# Fitting a minibinder to a DNA repair methyltransferase

The target was methylated-DNA--[protein]-cysteine S-methyltransferase from an uncultured Mailhella species.

Target sequence: MMKHKFVFATPWGMMTVEEEDGALTRLGWGGEAVGGDDSALLRRTECELNAYLRGELRQFTLPTAPAGTPFQRSVWRELLTIPYGAVASYGRIAQLLDRPGAARAVGMACHCNPIAIVIPCHRVVGADGTLTGYAGGLELKRRLLELETAIG

Starting minibinder: SMSREEAEARAAWALRAAELARREGRRKGSAASPDTEALLLFMLRLSEVLFSPESRERIEEGVARYQSVRGDPRKALEAFVETVRLFREAQ

Modelled complex:
């Protein structure tokens, strides 16, 4: 099965997406020139990310297969359950994983999220409601949360 | 705008999160987590789609009560539990 990579424009900047075997493996900000491989999943990713950033899409249909430790993957899987417009604390995520003492480790796993936005680590906040730790920076995290709250 | 089906799926998630928060709060004697208020506000938004105006109003009053007493851990827990109960009963 083949690996595919594509750089696309969004209203918020350039993004790079990678997929393998019919699932996303990486999605992040950056990239210098639009283009790359052509696949149905990559085009769908471009379409859905642009719709999401315009406030027109609240749930992705994009399969993901992020590489990581078993614990990291369990955290990312749990993040996928947090609905658009909701937030959860690191401690709450640890509780959902039946590991109530693991909030710090959950935060580390969130920082290592390879598939921005689609795995919604921006929806995880500090216990006091503060924005802490996000691979794309705190300003981006705040902006994503504002987008989701303003629309519903 | 949020569809009814979408709101129902999100309500199931919210109720699971609320149950975990209730158990922790009873053990600690307080609604300990700031995401508790965010959870109630999210549930209020869902109630606008899911429930009658009368039920939504009662939930909204519960949220306001929580906010007014959140500096008192025991009262905040009580307000949280009651507001979740009102949400659950409105379903």
């Amino acid at each position: 099965m083949m690996k595919h990579k594509f750089v696309f424009a969004t209203p918020w900047g350039m993004m790079t997406v990678e997929e393998e075997d019919g699932a996303l493996t990486r999605l992040g900000w950056g990239g210098e020139a639009v283009g790359g491989d052509d696949s149905a999943l990559l085009r769908r990713t471009e379409c859905e990310l642009n719709a999401y950033l315009r406030g027109e899409l609240r749930q992705f249909t994009l399969p993901t297969a992020p590489a990581g430790t078993p614990f990291q993957r369990s955290v990312w899987r749990e993040l996928l359950t947090i609905p658009y417009g909701a937030v959860a604390s690191y401690g709450r995520i640890a509780q959902l994983l039946d590991r109530p003492g693991a909030a710090r480790a959950v935060g580390m796993a969130c920082h290592c999220n390879p598939i921005a936005i689609v795995i919604p680590c921006h929806r995880v906040v500090g216990a006091d409601g503060t924005l802490t730790g996000y691979a794309g920076g705190l300003e981006l995290k705040r902006r994503l949360l504002e987008l989701e709250t303003a629309i519903g | 705008s949020m569809s009814r089906e979408e709101a129902e799926a999100r309500a199931a998630w919210a109720l699971r999160a609320a149950e975990l928060a209730r158990r922790e709060g009873r053990r600690k004697g307080s609604a300990a987590s700031p995401d508790t208020e965010a959870l109630l506000l999210f549930m209020l938004r869902l109630s606008e789609v899911l429930f009658s105006p009368e039920s939504r109003e009662r939930i909204e009053e519960g949220v306001a009560r929580y906010q007014s007493v959140r500096g008192d851990p025991r009262k905040a827990l009580e307000a949280f539990v009651e507001t979740v109960r009102l949400f659950r009963e409105a379903q």

All structures and effects on binding described here came from computational prediction, not laboratory measurement.

## Helices 1 and 2 along the target surface

In this binder, S33→D with A38→R sharply reduced predicted binding. Loop residue S33 and helix 2 residue A38 had only grazed target A127 and V87, respectively. The mutant could not be placed reliably, leaving the cause unclear.

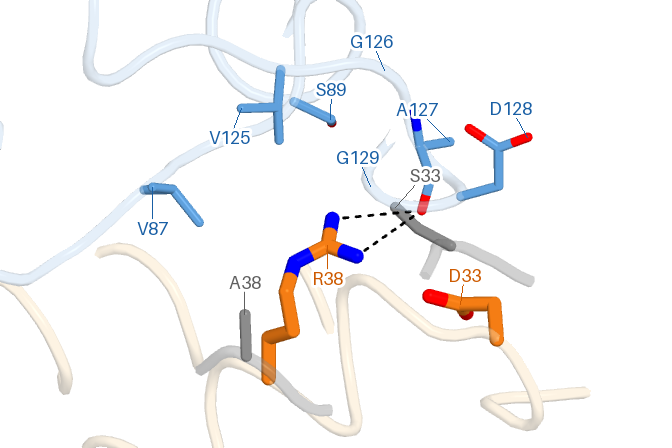
A38→R and S33→D near target V87, A127 and D128, with old side chains gray, new ones orange and target residues blue. Dashes in these pictures mark polar contacts in a single prediction; the description keeps to bonds found in a majority of the models.

Once A17→N, T36→K and F42→Y were introduced, the design became a much weaker binder in the model, with no dependable pose. On helix 2, F42 had rested against target P83, G85 and A86, where an added hydroxyl may have fitted poorly. Binder K36 may also have repelled target R92.

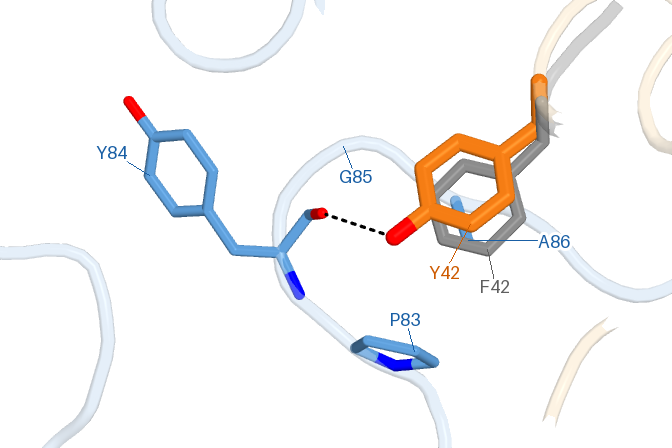
F42→Y beside target P83, G85 and A86.

The affinity of the R16→A, L20→P, A21→L mutant was estimated to be far below that of the parent sequence. Helix 1 had leaned on target L96 through R16 and L20. The new pose was uncertain, but alanine offers little surface and proline tends to break helices.

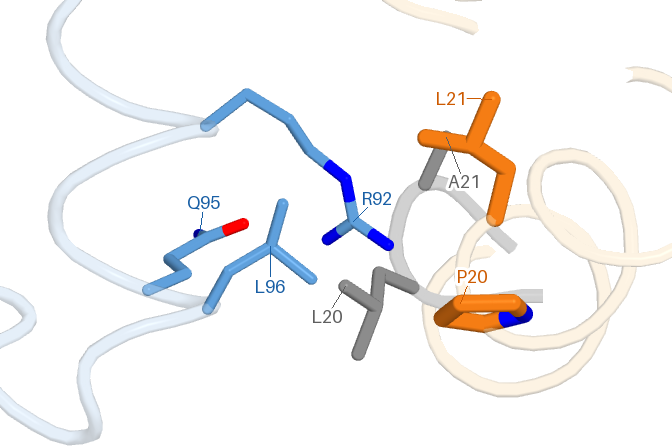
L20→P and A21→L near target R92, Q95 and L96.

For the mutant carrying M2→S, A21→W and R45→K, computed binding was much weaker, and no clear pose emerged. R45 on helix 2 had hydrogen-bonded to the target's G85 backbone, which lysine might not reach. Tryptophan may also have crowded target R92.

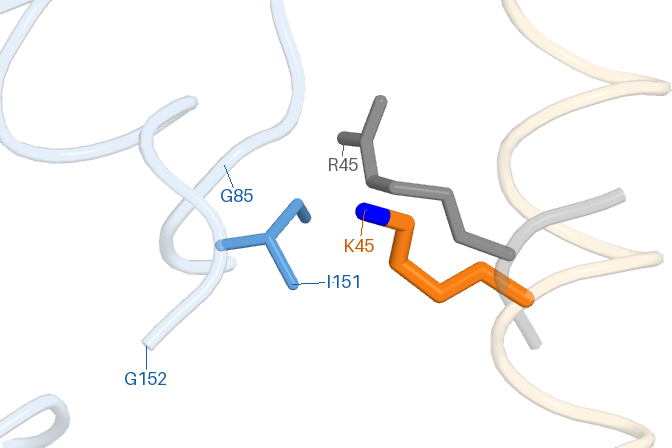
R45→K near target G85, I151 and G152.

## The acidic side chains and target R92 and R58

Together, E24→S, D35→G and R45→V greatly reduced predicted binding. E24 on helix 1 and D35 on helix 2 had both formed salt bridges with target R92, and D35 had hydrogen-bonded to target S89. Removing both charges plausibly explained the lack of a settled pose.

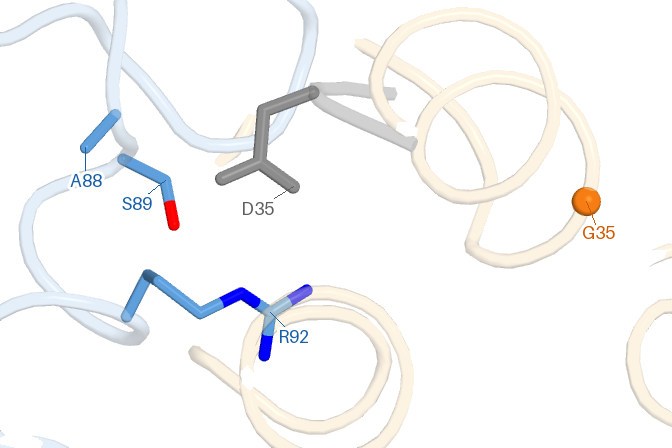
D35→G overlaid on the parent pose, near target S89 and R92.

With E6→S, W13→R and D35→E in place, modelled binding became far weaker and the placement unreliable. On helix 1, E6 had paired with target R58, while W13 had covered target T81, I82, P83 and A86. Arginine was probably a poor substitute for a broad ring on that largely nonpolar patch.

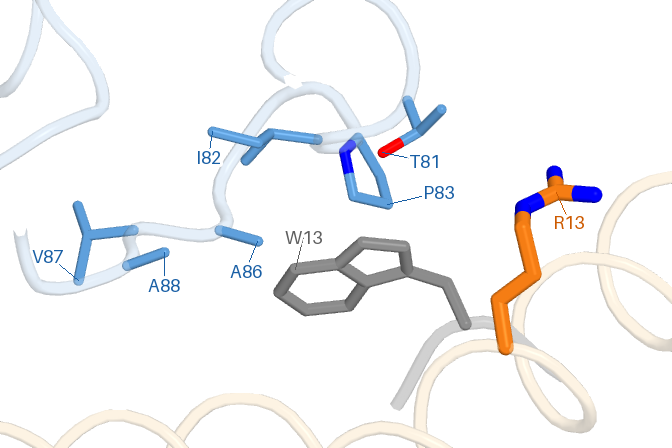
W13→R overlaid on the parent pose, beside target T81, I82, P83 and A86.

Estimated affinity for the E6→S, E24→I, P34→S mutant fell far below that of the parent sequence. The replacements removed acidic partners of target R58 and R92, plus a proline that had lain against target A127 and D128. Any of these losses could have left the pose unresolved.

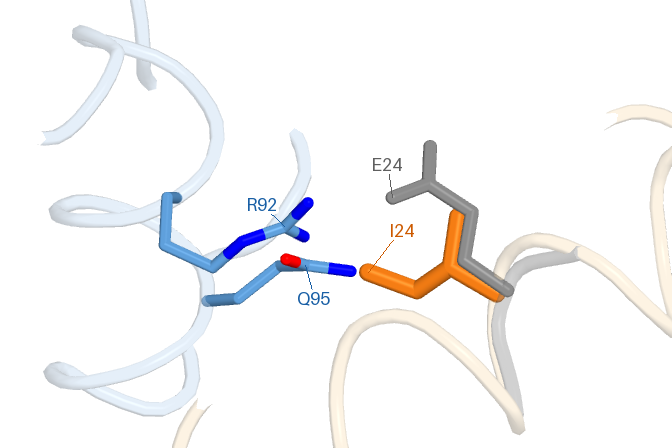
E24→I overlaid on the parent pose, near target R92 and Q95.

The next mutant combined L20→M, D35→N and T36→S, and its predicted binding was much weaker, without a trustworthy pose. Although these replacements were conservative, asparagine lacks the charge that binder D35 had offered target R92, which may have mattered.

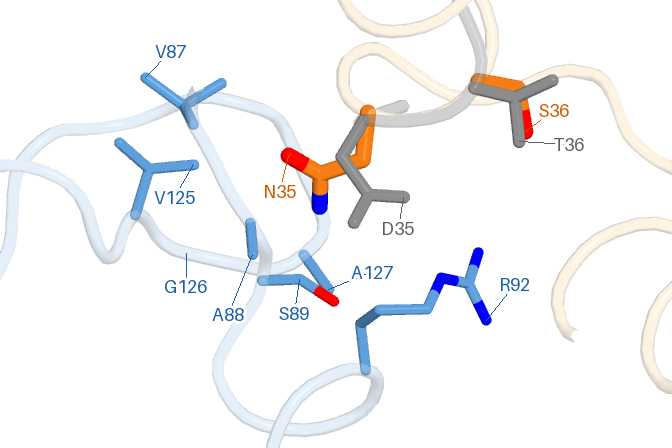
D35→N and T36→S overlaid on the parent pose, near target S89 and R92.

## Binder positions 17, 35 and 38

In this binder, S1→V, A17→P and R45→A cut predicted binding severely. No convincing complex formed. Proline probably distorted helix 1 near target R92, and alanine could not supply the side-chain hydrogen bond to target G85.

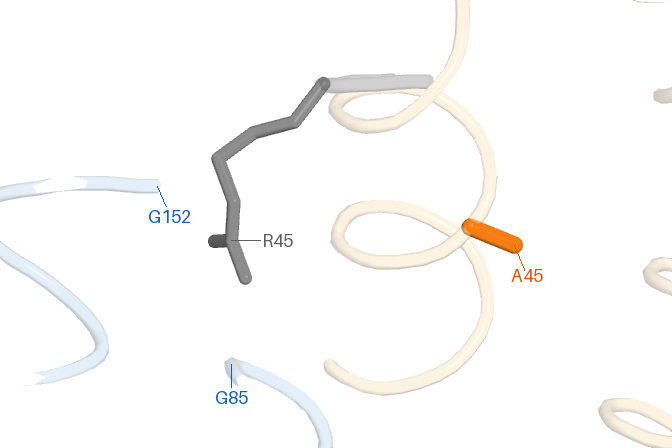
R45→A overlaid on the parent pose, near target G85 and G152.

Once A17→L, E19→G and D35→E were introduced, the design was predicted to bind far more tightly. Where A17 had merely brushed target R92, leucine nestled against both A88 and R92, apparently filling spare room. Binder E35 kept the R92 salt bridge and a hydrogen bond to S89, and reached target A127. Position 19 made no lasting contact before or after. Although no single replacement could be credited, all three entered the parent sequence.

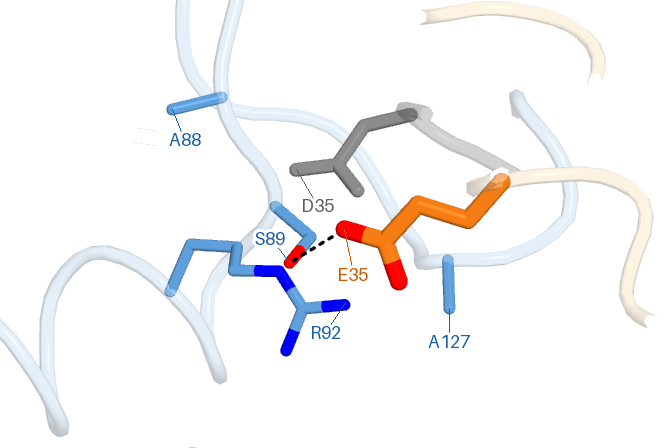
D35→E among target A88, S89, R92 and A127.

The A38→R, S55→D, R74→E mutant's affinity was estimated to be lower than that of the new parent sequence. Binder R38 reached target V87, but W13 lost its contacts with target V87 and A88. Positions 55 and 74, on helices 3 and 4, had no steady contact with the target, so their contribution was unclear.

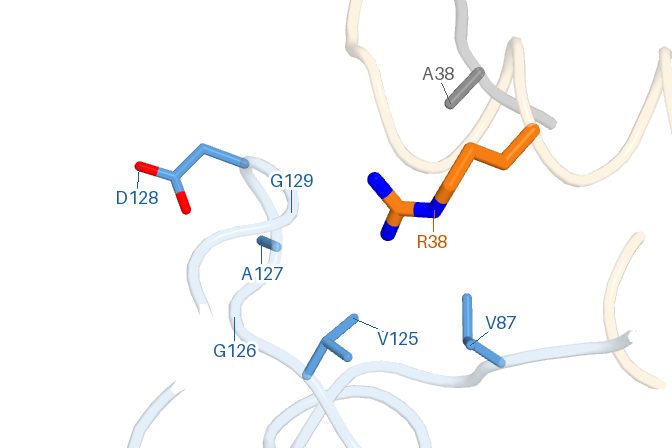
A38→R near target V87, A127 and D128.

For E6→Q, R10→L and E35→Y together, computed binding was much weaker, and the pose was undetermined. The binder had given up acids that paired with target R58 and R92, and tyrosine may have been too bulky beside target S89.

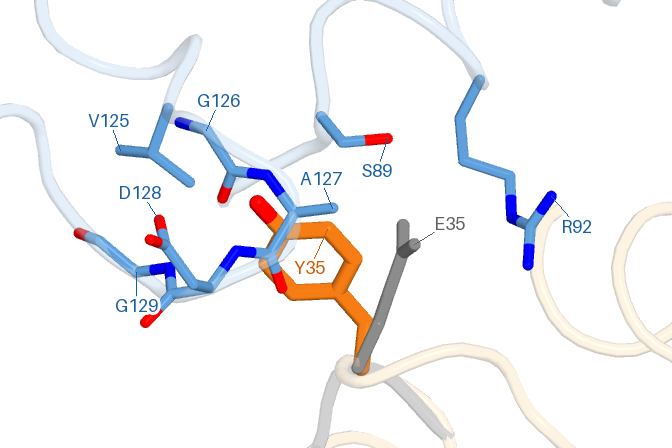
E35→Y overlaid on the parent pose, near target S89, R92 and A127.

## Helix 1 against target R92, Q95 and L96

The combination R16→K, L17→N and L20→E strongly reduced predicted binding. The pose shifted, and K16 lost arginine's salt bridge to target E78. Binder N17 and E20 hydrogen-bonded to target R92 and Q95, respectively, but these polar contacts apparently could not replace the leucines' nonpolar packing.

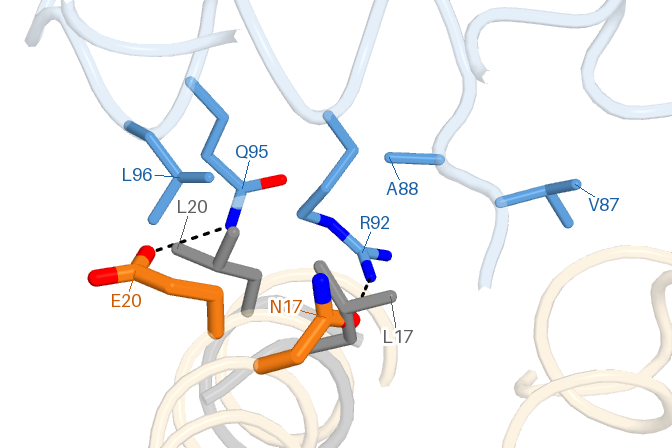
L20→E and L17→N near target A88, R92, Q95 and L96.

After E6→D, L17→V and E24→L were introduced, the design became a far weaker binder in the model, with no reliable placement. Valine is shorter than leucine and less suited to helices, so it may have fitted target A88 and R92 poorly. Binder position 24 also lost the charge that had paired with R92.

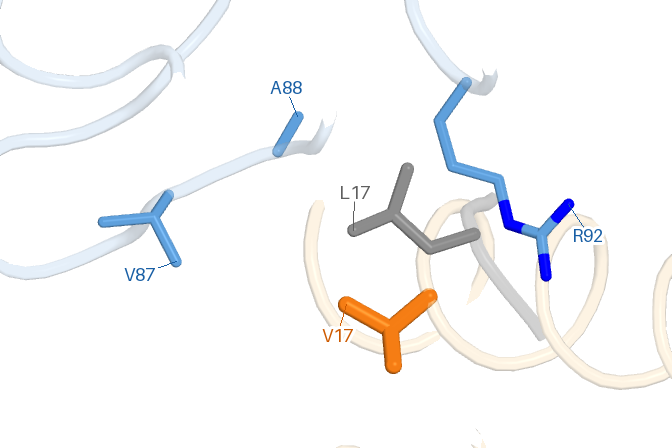
L17→V overlaid on the parent pose, near target V87, A88 and R92.

## Charged positions around the interface

Affinity for the R10→G, A38→R mutant was estimated to be higher than that of the parent sequence. Removing R10 from helix 1 sacrificed a hydrogen bond to the target's Y84 backbone but probably relieved repulsion from target R58. Binder R38 lay against target V87 and this time also hydrogen-bonded to the A127 backbone. Since A38→R had appeared in two poorer mutants, any benefit from it may have depended on its companions. Both replacements were carried forward.

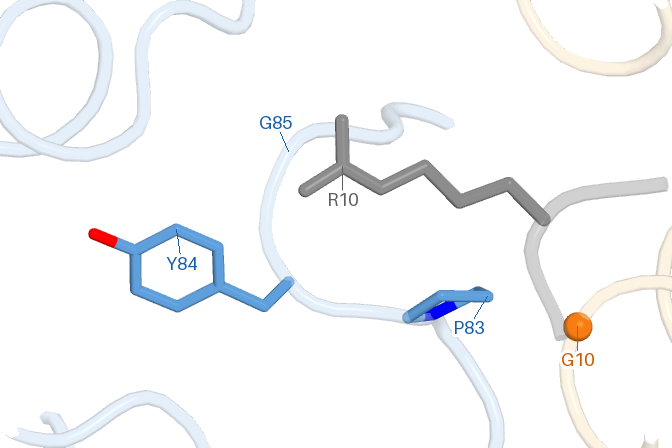
R10→G beside target P83, Y84 and G85.

For the M2→Y, R16→S, E35→D mutant, predicted binding was weaker than that of the updated parent sequence. Y2, in the binder's opening loop, gained a hydrogen bond to target Y84, but S16 lost the salt bridge to target E78. The shorter D35 still paired with target R92 while trading a hydrogen bond to the S89 backbone for one to A127. The lost salt bridge was one plausible cause.

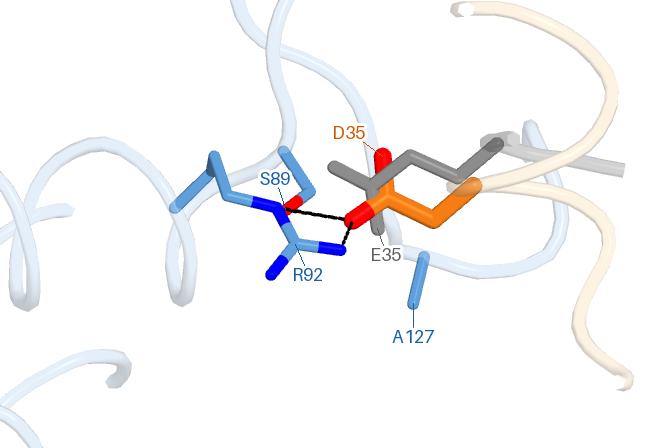
E35→D near target S89, R92 and A127.

In this binder, E24→K with E35→R greatly reduced predicted binding. Both salt bridges to target R92 gave way to positive charges beside that arginine, making repulsion the likely explanation.

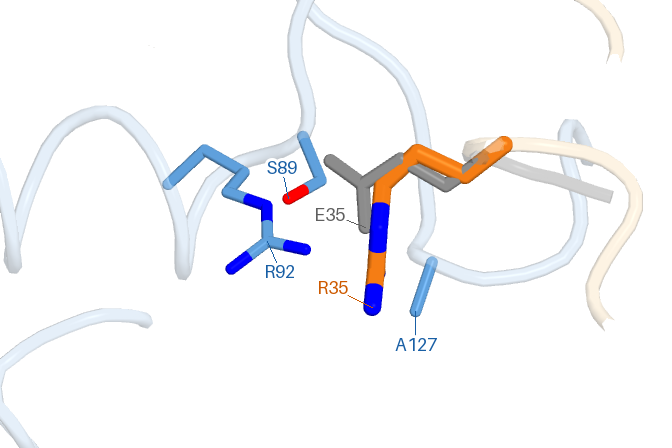
E35→R near target S89, R92 and A127.

## What the target wants from a binder

The best design carried R10→G, A17→L, E19→G, D35→E and A38→R. It was predicted to bind far better than the start, with a confidently modelled interface.

Final sequence: SMSREEAEAGAAWALRLAGLARREGRRKGSAASPETERLLLFMLRLSEVLFSPESRERIEEGVARYQSVRGDPRKALEAFVETVRLFREAQ

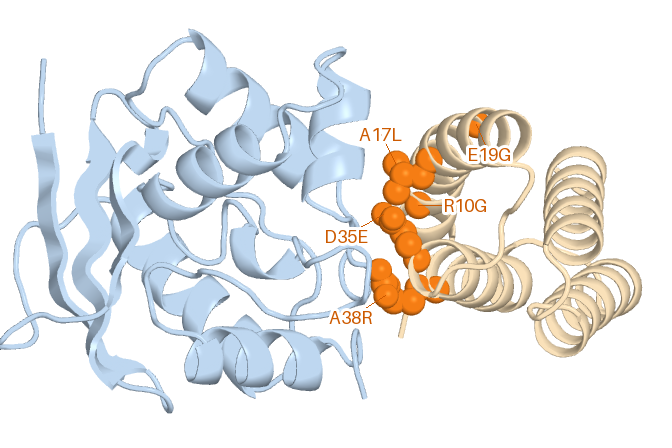
The final complex, with the target pale blue, the binder pale orange and changed side chains as orange spheres.

The predictions favored acids at binder positions 24 and 35 facing target R92, with glutamate at 35 also hydrogen-bonding to S89. They favored leucines at 17 and 20 against target R92 and L96, and retained the aromatic W13 and F42 over target P83 and A86.

Around that center, binder E6 paired with target R58 and binder R16 with target E78. Arginines at 38 and 45 reached the target backbone at A127 and G85, while position 10 was small and uncharged.

The predictions disfavored mutants that neutralized or reversed the acids facing R92, put polar residues or proline at 17 or 20, or replaced the aromatics. Because every mutant combined replacements, these preferences remained inferences about each position.